Side-chain preferences in a minibinder modelled against TraR

The site studied on conjugal transfer protein TraR from Pseudoalteromonas posed a problem of mixed chemistry. Nonpolar groups at A95, C98, L102 and L104 lay among the acids E91, E94, D101, D110 and E112, and a binder had to cover the former while accommodating the charges of the latter. All complexes described here were computer models, and all binding outcomes were predictions drawn from them.

Target sequence: MFPSLNIGHNKSQFKANTGRFMSILTHDFEQQVSQALADARRQLLAKLQQASQVHERRLHAKLTNEPESDWVALLSEHLGPEYKDLIIRLERLEATQCQFDLGLFGFCSDCEEPIEPHRLEKDVTTQRCARCDSISRAQLNGHK

Starting binder, of 76 residues: MRRRKLTPRSRRRIIRIIRRAKRQGTAEALEPYIRYFFGPEAARAAAALYENYNLDELARLERDDDPDELFELLAA

Structure prediction before any mutation:
Amino acid sequence: MFPSLNIGHNKSQFKANTGRFMSILTHDFEQQVSQALADARRQLLAKLQQASQVHERRLHAKLTNEPESDWVALLSEHLGPEYKDLIIRLERLEATQCQFDLGLFGFCSDCEEPIEPHRLEKDVTTQRCARCDSISRAQLNGHK
Amino acid sequence: MRRRKLTPRSRRRIIRIIRRAKRQGTAEALEPYIRYFFGPEAARAAAALYENYNLDELARLERDDDPDELFELLAA
Repeated sequence: MFPSLNIGHNKSQFKANTGRFMSILTHDFEQQVSQALADARRQLLAKLQQASQVHERRLHAKLTNEPESDWVALLSEHLGPEYKDLIIRLERLEATQCQFDLGLFGFCSDCEEPIEPHRLEKDVTTQRCARCDSISRAQLNGHK
Repeated sequence: MRRRKLTPRSRRRIIRIIRRAKRQGTAEALEPYIRYFFGPEAARAAAALYENYNLDELARLERDDDPDELFELLAA
């Protein structure tokens, strides 16, 4: 059981030391992403290893000989739609990890403005601010 | 079927990200990030710019309204 955290309690931490507070908050999110990515990879390998079809077991063996960074491309190339949701989740987690490595976490991928903290708290892989997300959803849904 | 060229805004954003990666020494994250958000052509261009340009040169390229022909060629 993971402990519950009340990190948002201390708003005064945004004063003269805002950079330090943002670094601490970002580190907590980075640990969540790192763990989620490791878990998703483990789930993928287990699913492939236990699959009844030969091509999936072959892919399992191939992945163990490839860098983890190459896995999404190999999976997308060789697996059918039953793996689509897992592949999408891996892509989002890897992109988010890259954002942390580059110091770009928390910025909207479309407009470069900060993503609202409550959106990141709900889903650490959030890549759009509310405004850009609303525009994107309207384009997908509103033309029907 | 022809892929669309990067906009000037996106090119400047990519250059800022390259400069960040060079300053931080985080080269391993650069190419996957650019590939995910900007596509594989942009990722190849970013890798080449990372290897061949220093921080001062990248800063000049970021401010240039007439981007380097090399960047456009590598991004195409």

The binder's first helix faced the target's loop residues L104, S109 and E112, while its second lay along the target helix bearing E91 to L102. At each step a script made one or more swaps in the running best.

The first step, R20->Q + A21->T + F37->W, was strongly disfavored by the calculation. In the first helix, R20 had bonded to the backbone of target L102 and packed against L102 and L104, while A21 had only grazed L102. In the second, F37 had rested on target Q99, S109 and Q127. The variant could not be placed reliably, and no single swap could be blamed.

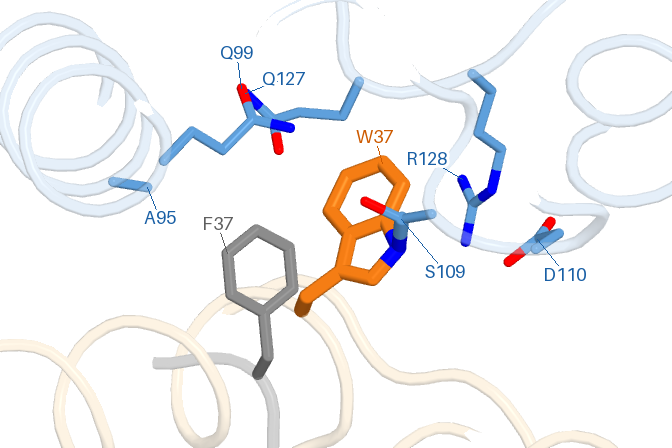
Binder F37->W near target Q99, S109 and Q127, with the old side chain gray, the new one orange and target residues blue. Only one of the repeated predictions is pictured each time, with dashes for its possible hydrogen bonds; the text goes by what most predictions agree on, which may be fewer bonds.

With R16->N + P32->I + Y33->I, predicted affinity was lower. The first-helix salt bridge from R16 to target E112 disappeared. In the second helix, I32 added target E94 to the proline's contact with C98, but I33 no longer reached target L104 as the tyrosine had. Either loss could have outweighed the gain.

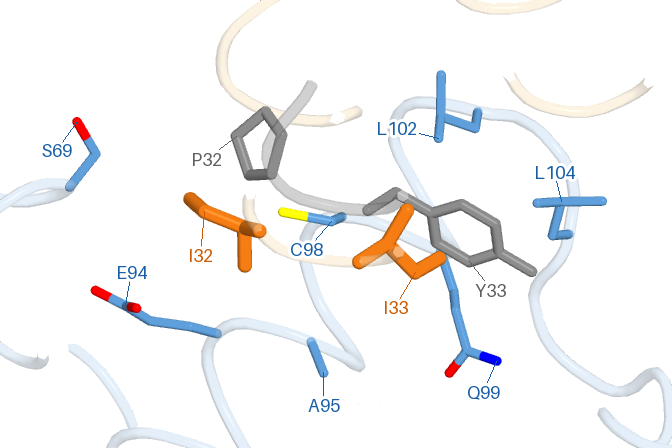
Binder Y33->I and P32->I beside target E94, C98, Q99, L102 and L104.

R19->V + F37->L + P67->L was superior by the score and became the running best. Positions 19 and 67, in the first and fifth helices, made no lasting target contact before or after. L37 kept only target S109, while binder Y33 gained packing on target A95 and a hydrogen bond to Q99. The smaller leucine may have let the tyrosine settle, although its contribution was not isolated.

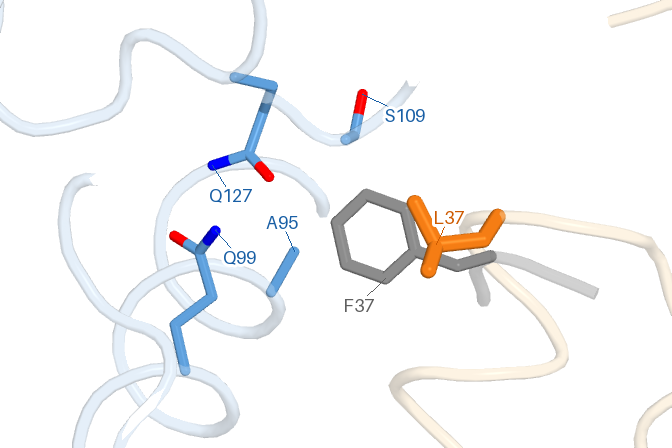
Binder F37->L near target A95, Q99, S109 and Q127.

R13->H + Q24->N + Y33->N was predicted to weaken binding greatly. In the first helix, R13 had held target E112 by a salt bridge and S109 by a backbone hydrogen bond, and Q24 had brushed D101 and L102. The swaps also removed the Y33 ring from the target's nonpolar patch, and no dependable binding geometry remained.

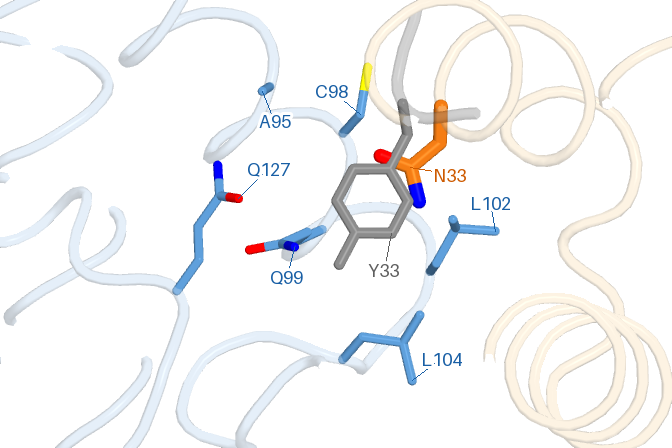
Binder Y33->N near target A95, C98, Q99 and L102.

The single swap A29->K gave a much lower predicted affinity. This second-helix alanine had sat against target C98 and L102. Lysine formed a salt bridge with target D101 but gave up L102, and binder T26 lost its packing on D101. An exposed ion pair was apparently poor compensation for the close fit of a small residue.

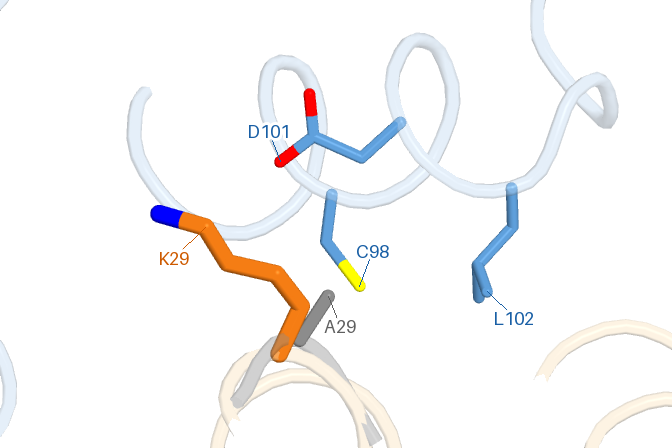
Binder A29->K beside target C98, D101 and L102.

Y33->W was far inferior by the score. Tryptophan kept the tyrosine's packing partners, added target L104, and traded the hydrogen bond to Q99 for one to Q127, while binder T26 again left D101. These contacts did not readily explain so large a penalty, though the bulkier ring may have fitted less well.

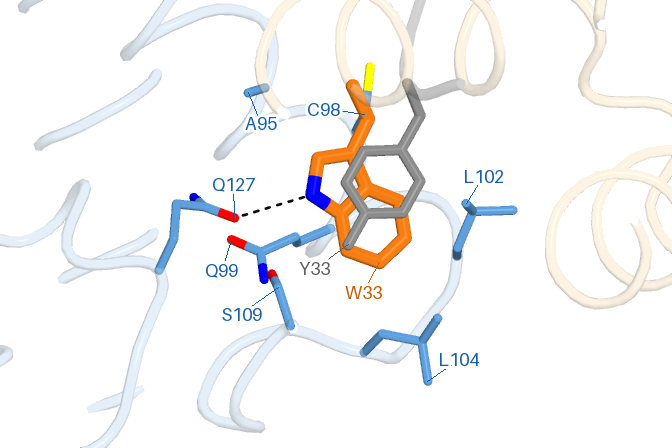
Binder Y33->W among target A95, C98, Q99, L102, L104 and Q127.

R13->V left predicted affinity essentially unchanged, and the running best was retained. Valine lost the arginine's bonds to target S109 and E112 and only skimmed S109 and D110. Binder R4 gained a hydrogen bond to S109, which perhaps made up the difference.

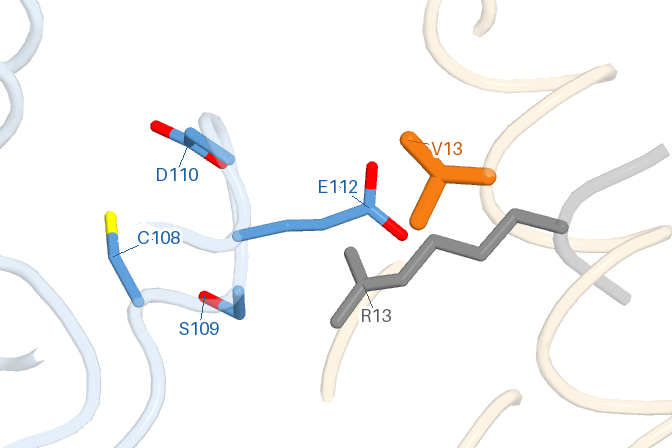
Binder R13->V near target S109, D110 and E112.

The calculation heavily disfavored Y33->G. Glycine offered nothing to replace the ring's packing on target A95, C98, Q99 and L102 or its hydrogen bond to Q99, and it also tends to destabilize helices. The model found no trustworthy placement, which suggested that the tyrosine was an anchor.

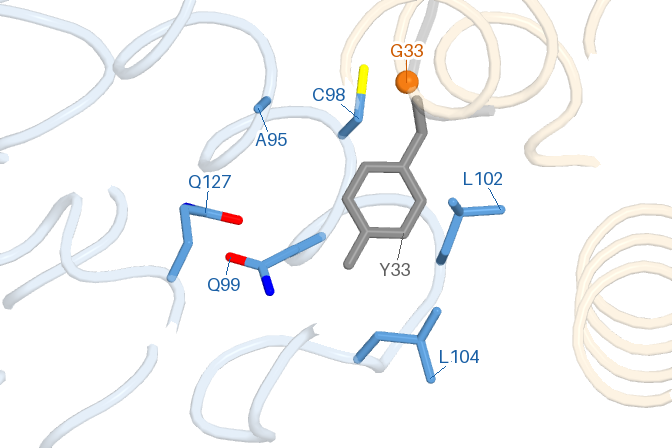
Binder Y33->G, laid onto the earlier design's pose, near target A95, C98, Q99 and L102.

For R13->W + A29->N + Y36->A, predicted affinity fell sharply. The swaps removed the arginine's charge, enlarged the residue against target C98 and L102, and stripped the second-helix ring that had covered target E91, A95 and Q127. The binder's position became uncertain, so these effects could not be separated.

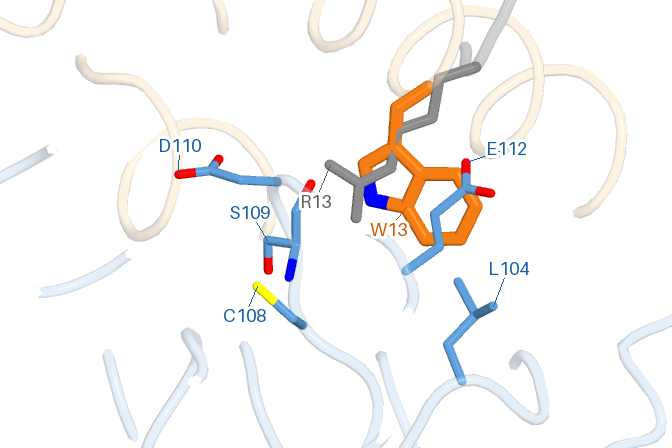
Binder R13->W near target L104, S109, D110 and E112.

A29->R was predicted to weaken binding. Like lysine, arginine paired with target D101 and lost L102. Binder T26 lost its packing on D101, and Y33 its hydrogen bond to target Q99. A long side chain again seemed to disturb its neighbors, though the contacts did not show why arginine cost less than lysine.

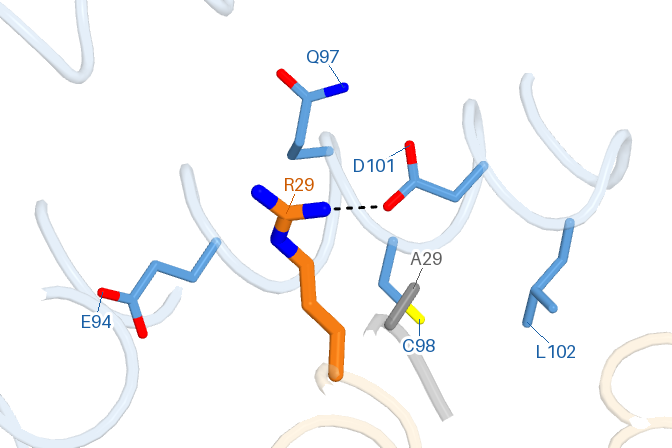
Binder A29->R beside target C98, D101 and L102.

R4->H + R13->W + T26->V proved inferior by the score. In the binder's loops, H4 lost the salt bridge to target D110, along with an unfavorable approach to R128, and V26 could not reproduce the threonine's hydrogen bond to the D101 backbone. W13 packed on target L104 and E112 in place of the arginine's polar bonds. Since valine had been tolerated at 13, the loop swaps or the bulk of tryptophan were plausible causes.

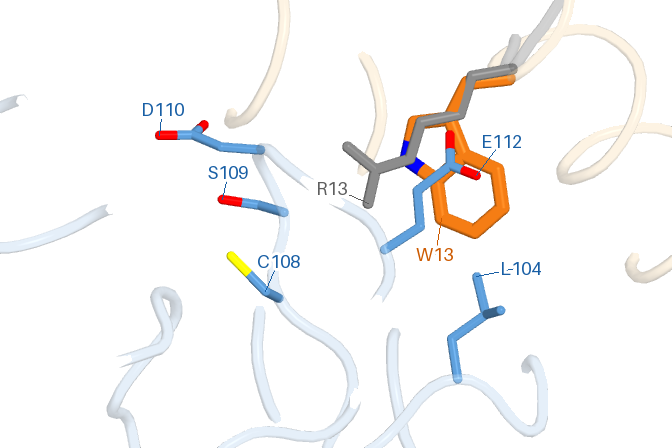
Binder R13->W against target L104 and E112.

I17->W was predicted to strengthen binding greatly and was carried forward. This first-helix isoleucine had touched only target L104, whereas tryptophan spanned L104 and S109, presumably burying more of the loop under its broad ring. Binder Y36 left target Q127, but binder R2, R4 and R13 gained contacts with target L140, S109 and D110, respectively.

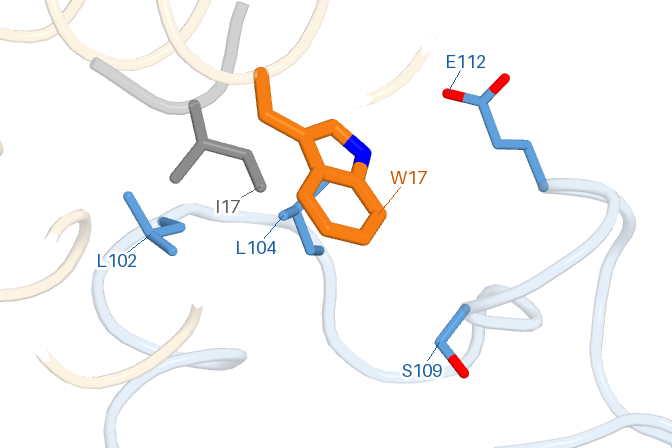
Binder I17->W near target L102, L104, S109 and E112.

Predicted affinity was much lower after L30->F. The second-helix leucine had scarcely reached target L102, and phenylalanine packed against it. Binder R9 and R13 gained salt bridges to target E112, but R4 and R13 lost contacts with S109, and R2 with L140. Such distant changes suggested that the larger ring had shifted the binder.

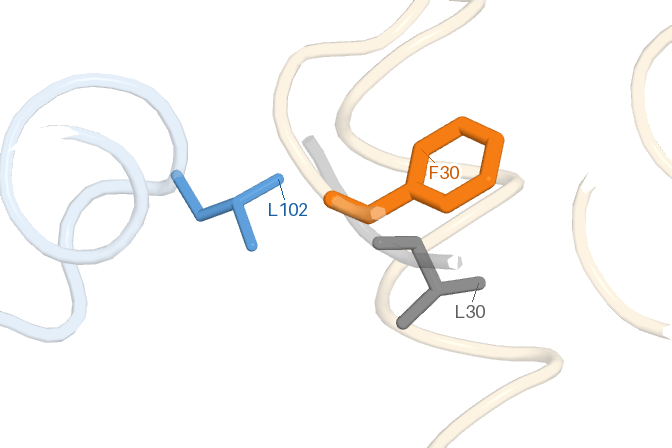
Binder L30->F beside target L102.

A29->I was strongly disfavored as well. Isoleucine kept the alanine's contacts with target C98 and D101 but lost L102, and binder Q24 lost its hydrogen bond to the L102 backbone. Because this side chain was uncharged, size seemed the likeliest link between the penalties at 29.

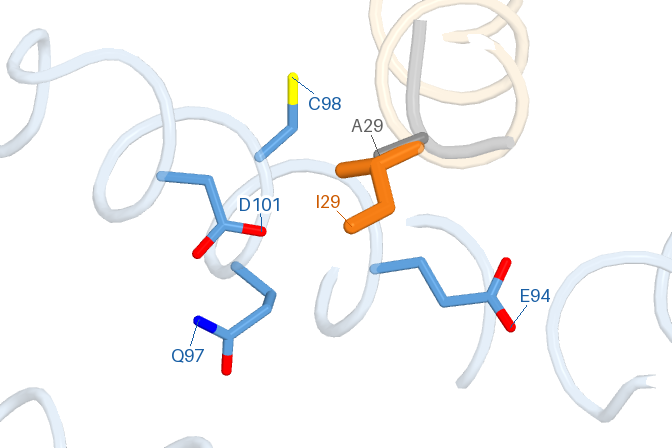
Binder A29->I near target C98 and D101, with the old binder laid onto the new pose.

A29->S + P32->I + L70->K raised predicted affinity and became the running best. Serine also gave up target L102, but it stayed small, packed on C98 and D101, and hydrogen-bonded to D101. I32 covered target S69, E94 and C98, where proline had just grazed C98, and binder E28 gained a hydrogen bond to S69. Position 70, in the fifth helix, remained out of contact. Credit could not be divided, particularly as P32->I had also appeared in a disfavored combination.

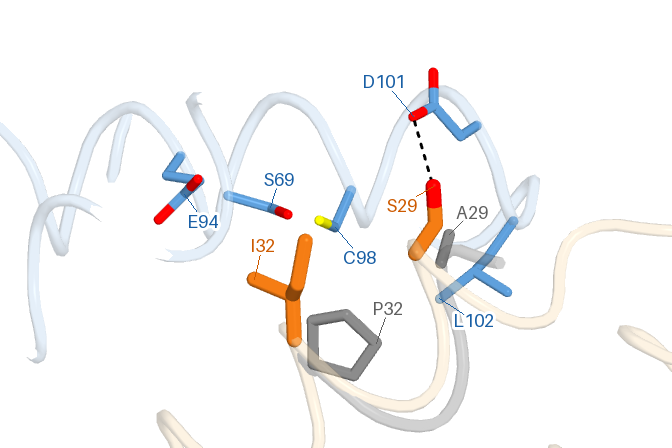
Binder A29->S and P32->I beside target S69, E94, C98 and D101.

Y36->E was predicted to weaken binding severely. The tyrosine had lain across target E91, R92 and A95, whereas glutamate lost that packing and put a negative charge near E91. Binder E28 and Y33 also lost hydrogen bonds to target S69 and Q127, respectively. Repulsion and the missing ring probably both contributed.

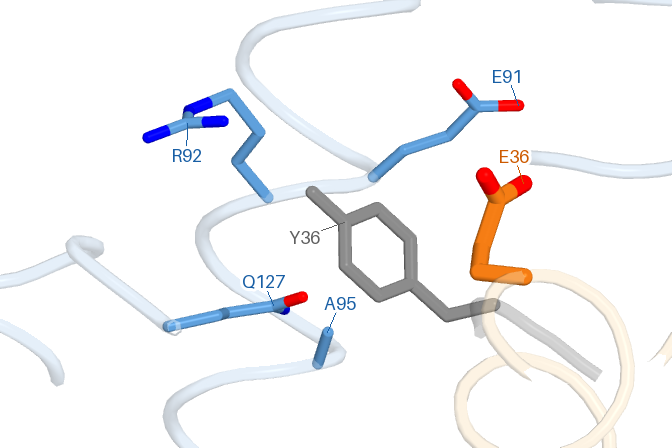
Binder Y36->E near target E91, R92 and A95.

The best design overall carried I17->W + R19->V + A29->S + P32->I + F37->L + P67->L + L70->K. Its interface was modelled with confidence, and its predicted affinity was far higher than that of the starting binder.

Final binder: MRRRKLTPRSRRRIIRWIVRAKRQGTAESLEIYIRYLFGPEAARAAAALYENYNLDELARLERDDDLDEKFELLAA

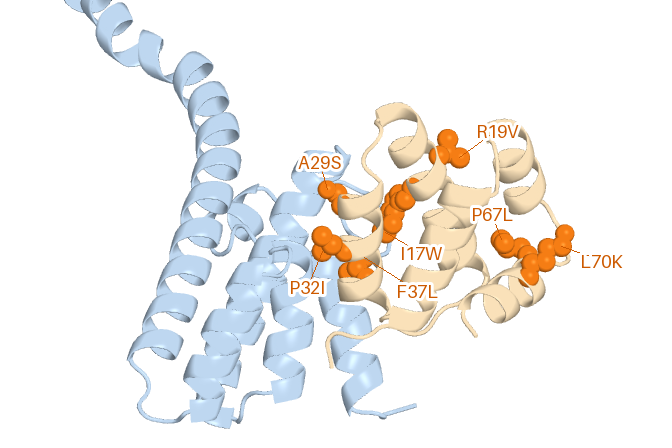
The final complex, with the target pale blue, the binder pale orange and side chains that differ from the start as orange spheres.

Taken together, the predictions favored an interface carried by aromatic binder residues: tryptophan at 17 over target L104, tyrosine at 33 against A95, Q99, L102 and L104, and tyrosine at 36 over E91, R92 and A95. Position 29 suited a small residue, alanine or serine, while isoleucine at 32 and leucine at 37 were supported only in combination. Binder R4 and R16 supplied positive charge toward target D110 and E112, although the arginine at 13 was replaceable when tested alone. The calculation argued against large side chains at 29, even those that paired with target D101, against phenylalanine at 30, against glycine or tryptophan at 33, and against an acid at 36 beside target E91.